# A nanobody on the helices of a Sphingomonadales chemotaxis protein

The starting design is a nanobody that lies against a mostly helical surface of its target, a chemotaxis protein from Sphingomonadales. It makes contact through all three CDR loops and part of its framework.

Target sequence, possibly one domain of the protein: MSAPAISVASPELGEALAGELERASRLLGELAFELGSDETTLRRHLTGLQSIDHVTQIMLNIATVLRAGEGTDQLAGVTLEDVAGRLRASLN

Starting nanobody: QVQLQESGGGLVQAGGSLRLSCAGSGRTFNVFVMAWFRQAPGKEREFVSSIFVLSGLTVYRDSVKGRFTIARDNAANAVYLQMNSLKPEDTAVYYCAALLRDDGDLYWGQGTQVTVSS

Computed backbone of the complex, before any changes:
């Protein structure tokens, strides 16, 4: 059984978009430092840190898809089930 | 409950390298963040680095960026701190900590001594 394929306009654009998502994730790392760089702020900002973690996972899952080549299961590296489900629905 | 055990500390000359390990046992599946803190004699414990278990996001204090690397071994429920280009000011007891997703408590290891001689 094969997974639906997602075609990005070019491999070069797919790689560039994945790179931008990775850059965005590093910016979230800077926010994570501000919110969690000592014991007190780690405890106080648990919910915010969990949100940062979740958004980072979404962005890196999308980056993985953008780098997957045609002829492979492009969703194989996607770890969030709701993301995988929405992407599969978009492919019909 | 999570139990943490650090290892890998020791004496090293300035410019040298050490790799610290922190192994977790117990309810490790609920760990959300693994972190390293350090405390020099007479000073407050300070943050060094952390890694978010699910996303792999890493965070570093500015003074160790580029010299220290945190990494996680999924299979072993362990976190490592690779410390390169060590300086005398890195001398401290290094503590591993884990923040659990659901209860928000930090769990601490016993610490491992790192001594950097000039």
């Amino acid at each position: 059984m094969s997974a639906p394929a997602i075609s990005v306009a070019s491999p070069e654009l797919g790689e560039a978009l994945a790179g931008e998502l990775e850059r965005a994730s590093r910016l979230l790392g800077e926010l994570a430092f501000e919110l969690g760089s000592d014991e007190t702020t780690l405890r106080r900002h648990l919910t915010g840190l969990q949100s940062i973690d979740h958004v980072t996972q979404i962005m890196l899952n999308i980056a993985t898809v953008l780098r997957a080549g045609e002829g492979t299961d492009q969703l194989a590296g996607v770890t969030l089930e709701d993301v995988a489900g929405r992407l599969r629905a978009s492919l019909n | 409950q999570v139990q943490l055990q650090e290892s890998g500390g020791g004496l090293v000359q300035a410019g040298g390298s050490l790799r610290l390990s922190c192994a977790g046992s117990g309810r490790t599946f609920n760990v959300f963040v693994m972190a390293w803190f350090r405390q020099a004699p007479g000073k407050e414990r300070e943050f060094v680095s952390s890694i978010f278990v699910l996303s792999g996001l890493t965070v570093y204090r500015d003074s160790v960026k580029g010299r220290f690397t945190i990494a996680r071994d999924n299979a072993a429920n362990a976190v490592y701190l690779q410390m390169n280009s060590l300086k005398p000011e890195d001398t401290a007891v290094y503590y591993c900590a884990a923040l659990l997703r659901d209860d928000g408590d930090l769990y601490w290891g016993q610490g491992t001594q790192v001594t950097v001689s000039s």

Residues are numbered sequentially along each chain, not by an antibody scheme. In CDR1, binder F32 rests against target L46, L49, Q50 and D53. CDR2 covers a patch that includes target G29, A32, F33 and D53, while CDR3 sets L99 against target L42 and L46 and pairs D105 with target R43 in a salt bridge. From the framework, F37 meets target D38 and L42, F47 meets target F33 and S37, and W108 meets target E39.

Every structure and outcome here is computed, and no binding has been measured. Each mutant is made from the best nanobody so far, called the incumbent, and is compared with it.

## The CDR1 ring and the edges of the site

The first mutant, F32A, removes the ring that lies on target L46, L49, Q50 and D53. Predicted affinity decreases, and the model finds no reliable placement for the nanobody. A methyl group probably cannot cover the two target leucines as a phenyl ring does.

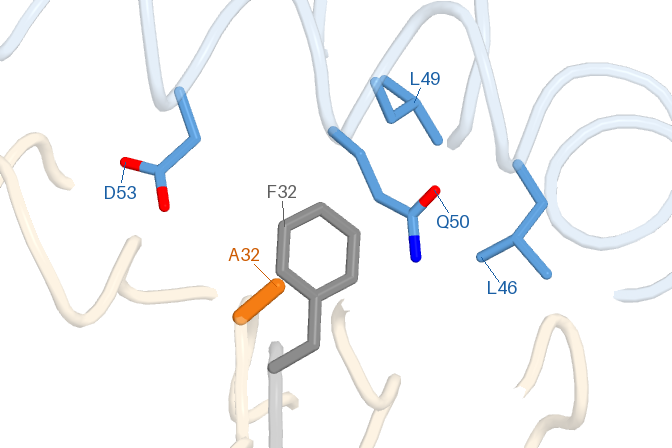
F32A beside target L46, L49, Q50 and D53, with the old side chain in gray, the new one in orange and target residues in blue. Throughout, dashed lines are the polar contacts of just the one model drawn; the discussion ignores those that don't recur across predictions.

V59K puts a lysine in CDR2 where valine touches target F33. This mutant is far less likely to bind, by the model. Its position on the target is uncertain, but a plausible cause is the cost of putting a long, charged side chain into a compact nonpolar contact.

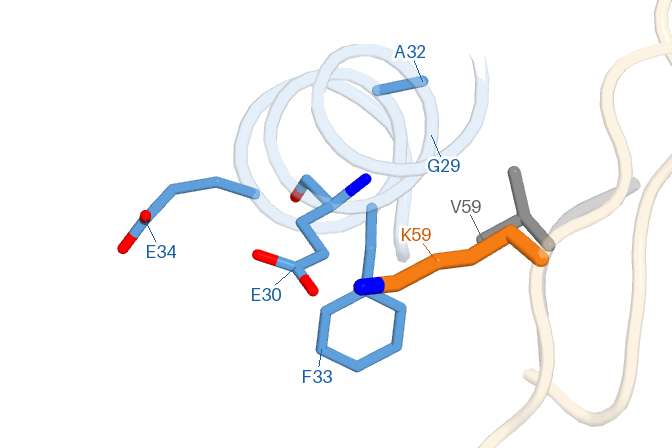
V59K laid onto the earlier design's pose, near target G29, E30, A32, F33 and E34.

In CDR3, D103T replaces an aspartate that has no consistent partner on the target. Predicted binding is about the same, and the edit is not kept. The threonine only grazes target L46, and binder S55 no longer packs against target D53. The charge at binder position 103 seems to matter little in this design.

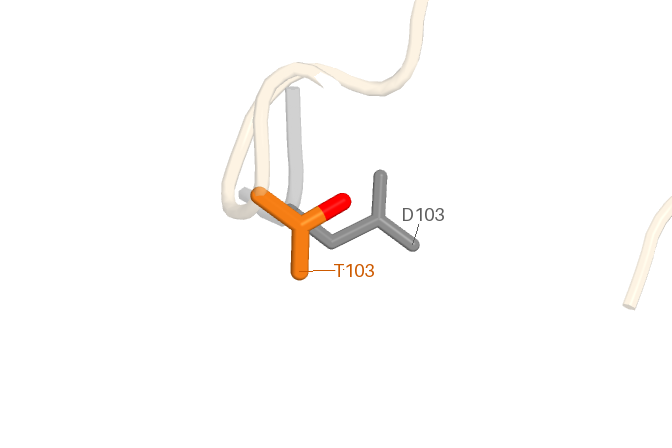
D103T, with no target residue near enough to be drawn.

## The CDR2 face

L57Y exchanges the leucine resting on target G29 for a tyrosine. The modelled interaction gets much weaker, and no dependable pose emerges. A glycine lets a neighbour approach close to a helix backbone, and the space that accepts leucine may be too tight for a rigid aromatic ring.

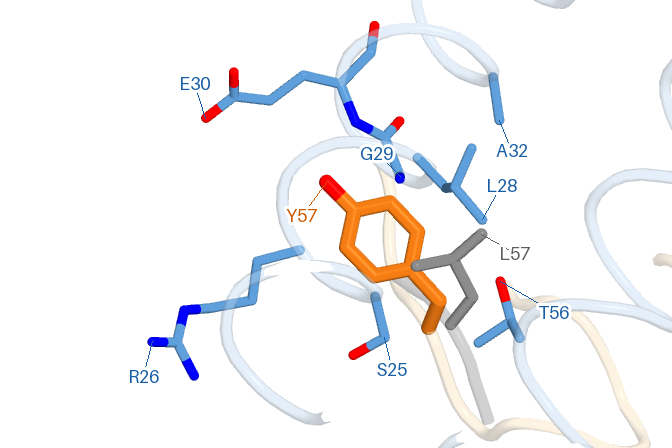
L57Y among target residues including S25, G29, A32 and T56.

S55E alters a serine that hydrogen-bonds to target D53 through both backbone and side chain, and fits against target D53, T56 and Q57. The edit is predicted to diminish binding sharply, leaving the model unsure where the nanobody sits. Glutamate would probably crowd this spot and face a like charge on target D53.

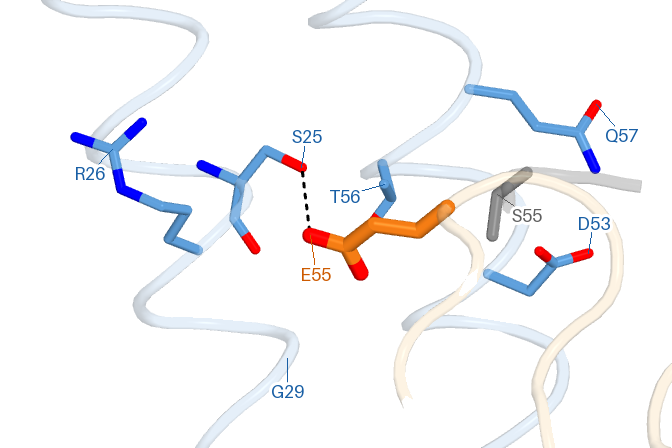
S55E with target D53, T56 and Q57 and nearby S25, R26 and G29.

With F52L, the ring that spans target A32, L49 and D53 becomes a branched aliphatic group. The mutant comes out far behind in the prediction and has no well-defined pose. Since leucine is also hydrophobic, the reach or flat shape of the ring is likely to matter. The starting design remains the incumbent.

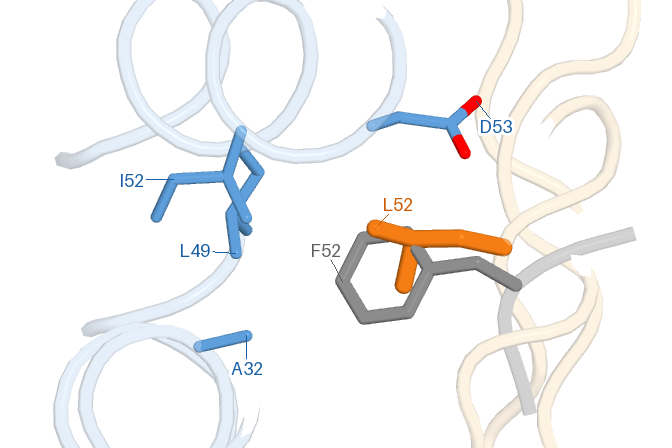
F52L next to target A32, L49, I52 and D53.

## The rim of the hydrophobic patch

The next mutant combines L100V and G104S in CDR3. Both original residues brush target L46, and the glycine also skims target R43. Predicted affinity decreases. The new residues remain peripheral, with V100 just reaching target Q50 and S104 keeping the glycine's light contacts.

Elsewhere, binder L57 gains contact with target T56, but target D53 loses its packing with binder F32 and S55 and its backbone hydrogen bond with S55. That looser hold may explain the result, though neither edit can be blamed individually.

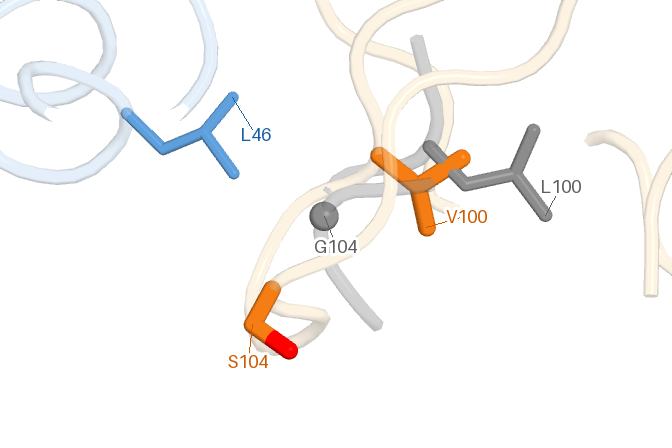
L100V and G104S near target L46.

V33L lengthens a CDR1 residue that makes no lasting contact with the target. The edit is predicted to boost binding, and this mutant becomes the incumbent. The leucine reaches target L42, while binder F32 slips away from target D53. The new contact may contribute, but so may a change in how CDR1 sits once the β-branched valine is gone.

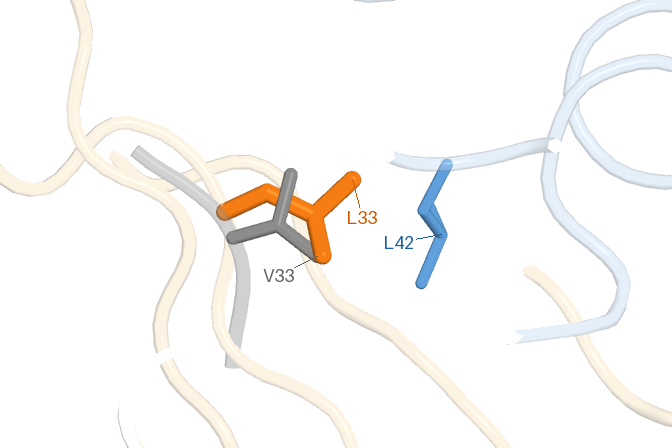
V33L beside target L42.

L54T changes a CDR2 leucine that lightly touches target D53 and Q57. The modelled interaction is essentially unchanged, so leucine stays. Threonine settles against target Q57, which suggests that this polar edge can accommodate either side chain.

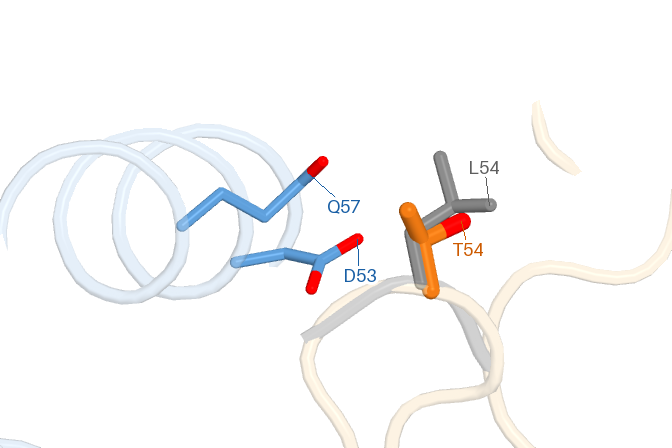
L54T with target D53 and Q57.

R101K and G104A are made together. The arginine has a backbone hydrogen bond with target Q50, and the glycine skims target R43 and L46. The pair comes out level in the prediction and is not carried forward.

Lysine keeps the hydrogen bond and also packs against target Q50, while alanine stays at the fringe. Binder F37, L54 and V59 gain contact with target E39, D53 and A32, respectively, and binder F47 loses target F33. These shifts appear to be minor or to cancel out.

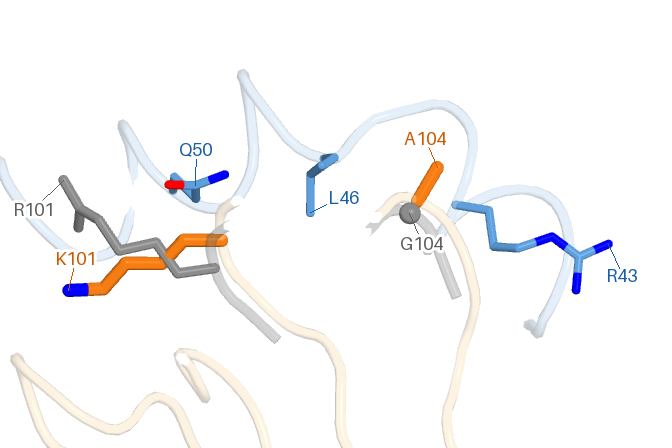
R101K and G104A with target R43, L46 and Q50.

G104A alone adds a methyl group to the same glycine beside target R43 and L46. Predicted affinity holds steady, and the incumbent is retained. Alanine makes the same faint contacts, so the methyl presumably buries little extra surface.

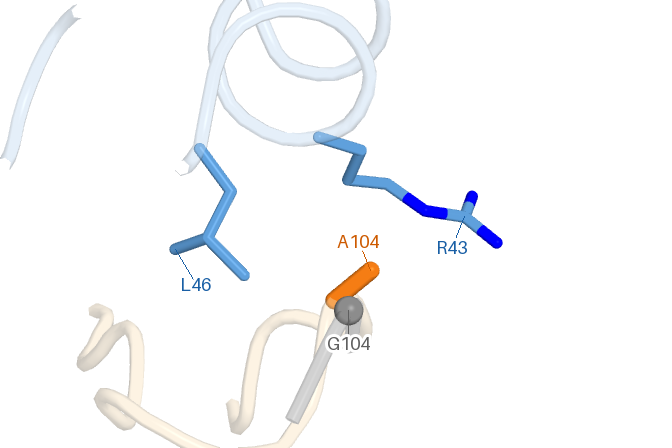
G104A near target R43 and L46.

## The aromatic contacts and their surroundings

F32A is now paired with G104A, removing the ring from target L46, L49 and Q50 and changing the glycine near target R43 and L46. By the model, this mutant is less likely to bind.

Binder A32 hardly reaches target D53, and A104 grazes target L46 and Q50. Binder L100 gains a backbone hydrogen bond to target Q50, but binder L33 and L99 lose target L42, and L106 loses target E39. Because G104A alone is neutral on this incumbent, the missing ring is the likely cause.

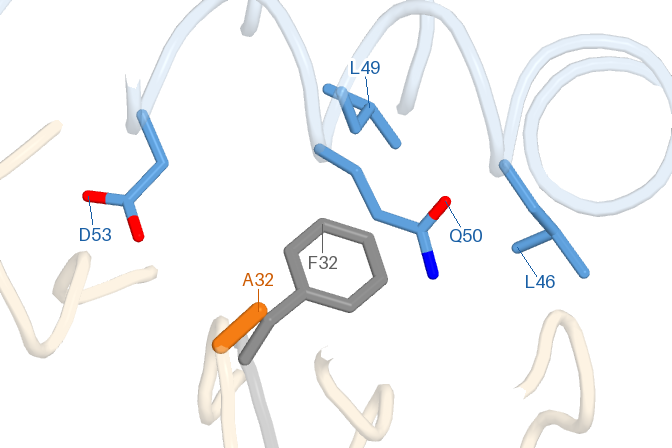
F32A in the double mutant, with target L46, L49, Q50 and D53.

F52Y adds a hydroxyl to the ring lying on target A32, L49 and D53. The modelled interaction gets stronger, and the edit joins V33L in the incumbent.

Tyrosine keeps the same partners. Around it, binder L54 now packs against target D53 and H54, and R101 against target Q50, while binder L33 eases off target L42. No hydrogen bond from the hydroxyl to the target is evident, so the benefit may come from a small reseating of the loops.

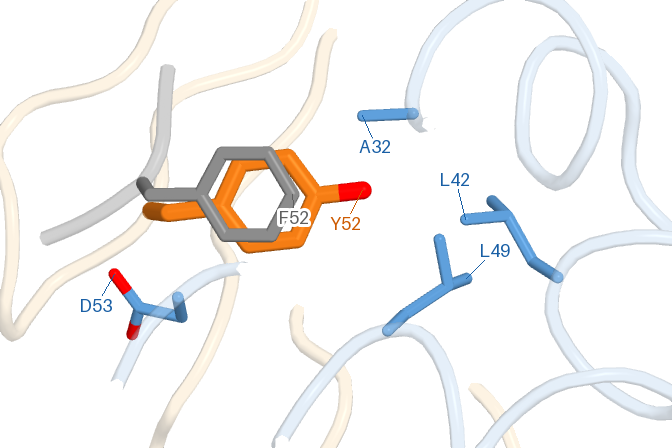
F52Y with target A32, L42, L49 and D53.

L33S and R101K together replace a leucine that now only brushes target L42 and an arginine that rests on target Q50. The mutant comes out ahead in the prediction, and both edits are carried forward.

Serine has no steady target contact, and lysine stays against target Q50. Binder D102 gains backbone and side-chain hydrogen bonds to that glutamine, and framework R61 meets target F33. Binder L54 loses a backbone hydrogen bond to target Q57, and L106 loses target E39.

The new bonds to target Q50 offer a plausible reason, and a hydrophobic contact from binder position 33 appears dispensable. Neither edit is tested alone, so the credit belongs to the pair.

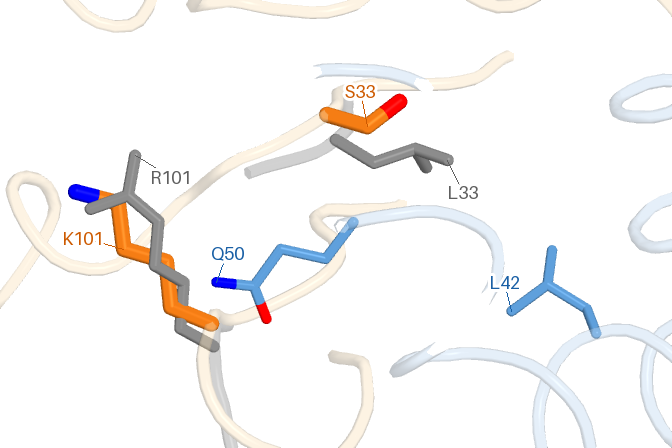
L33S and R101K with target L42 and Q50.

Y52Q substitutes a flexible amide for the ring on target A32, L49 and D53. Predicted affinity decreases steeply, and the model cannot place the nanobody with confidence. As with leucine at this position, losing the broad aromatic face is the probable cause, and a polar tip does not make up for it.

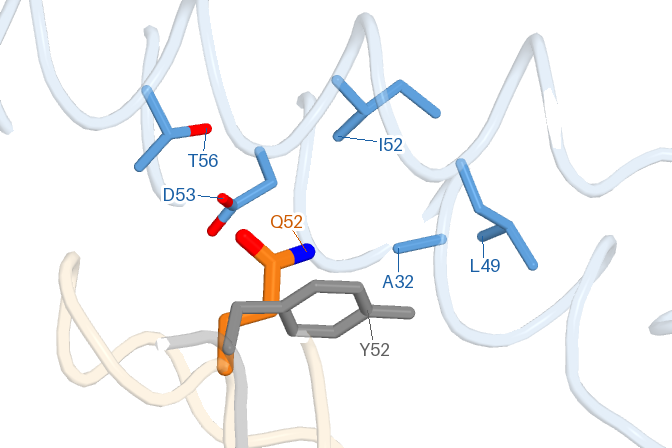
Y52Q among target A32, L49, I52, D53 and T56.

F32W enlarges the ring that covers target L46, L49 and Q50. The edit is predicted to diminish binding. Tryptophan touches the same residues, but target Q50 loses its packing with binder K101 and its hydrogen bonds with D102. Binder L54 regains its backbone bond to target Q57, and L106 its contact with target E39. The larger ring may disturb CDR3 around target Q50 enough to outweigh these gains.

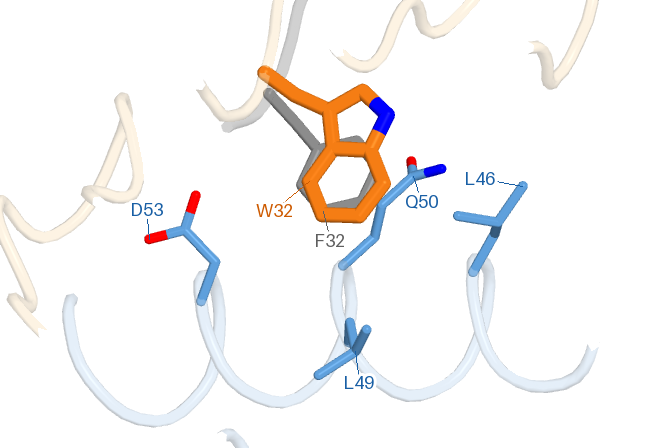
F32W beside target L46, L49, Q50 and D53.

Y52F takes the hydroxyl back off the ring that contacts target A32, L49 and D53. This mutant falls far behind the incumbent in the prediction. Phenylalanine keeps those partners, but binder L54 loses target H54, and framework W108 loses a hydrogen bond to target E39.

The direction agrees with F52Y and again suggests that tyrosine helps seat the nanobody. The contacts do not fully explain why the loss is so large.

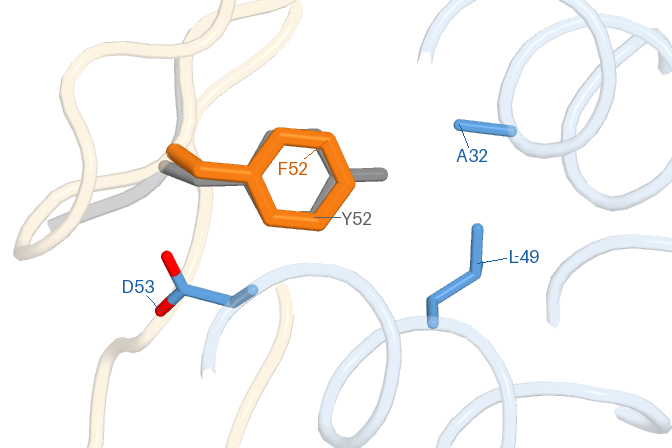
Y52F with target A32, L49 and D53.

## The interface as a whole

The best design carries L33S and R101K on top of the earlier edits, so its net changes from the start are V33S, F52Y and R101K. By the model, it is far more likely to bind than the starting design, and its interface is predicted with confidence.

Final nanobody: QVQLQESGGGLVQAGGSLRLSCAGSGRTFNVFSMAWFRQAPGKEREFVSSIYVLSGLTVYRDSVKGRFTIARDNAANAVYLQMNSLKPEDTAVYYCAALLKDDGDLYWGQGTQVTVSS

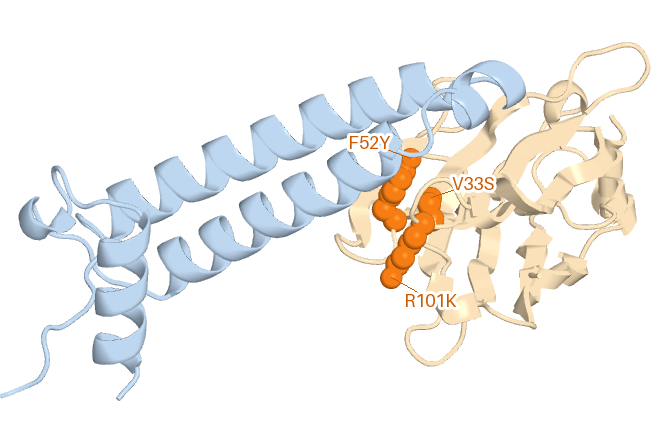
The final complex, with the target in pale blue, the binder in pale orange and the side chains that differ from the start as orange spheres.

The predictions favor two aromatic rings around target L49. At binder position 32 they prefer phenylalanine to both alanine and tryptophan. At position 52 they prefer tyrosine to phenylalanine, and strongly disfavor leucine and glutamine. Nearby in CDR2, they favor a small hydrogen-bonding serine at 55 facing target D53, leucine at 57 over target G29, and a compact nonpolar valine at 59 against target F33.

In the favored design, binder K101 and D102 engage target Q50, D103 hydrogen-bonds to target T47, and D105 pairs with target R43. Binder F37, F47, L99, L106 and W108 complete the packing, although these residues, like D102 and D105, are never edited. Binder position 33 can be a small residue with no steady target contact, and the single edits at 54, 103 and 104 make little predicted difference.

The changes to avoid, by the model, are removing either aromatic ring or placing an acid at binder position 55, a bulky ring at 57 or a long positive side chain at 59. Edits that loosen the hydrogen bonds to target Q50 or D53 also tend to lower predicted affinity.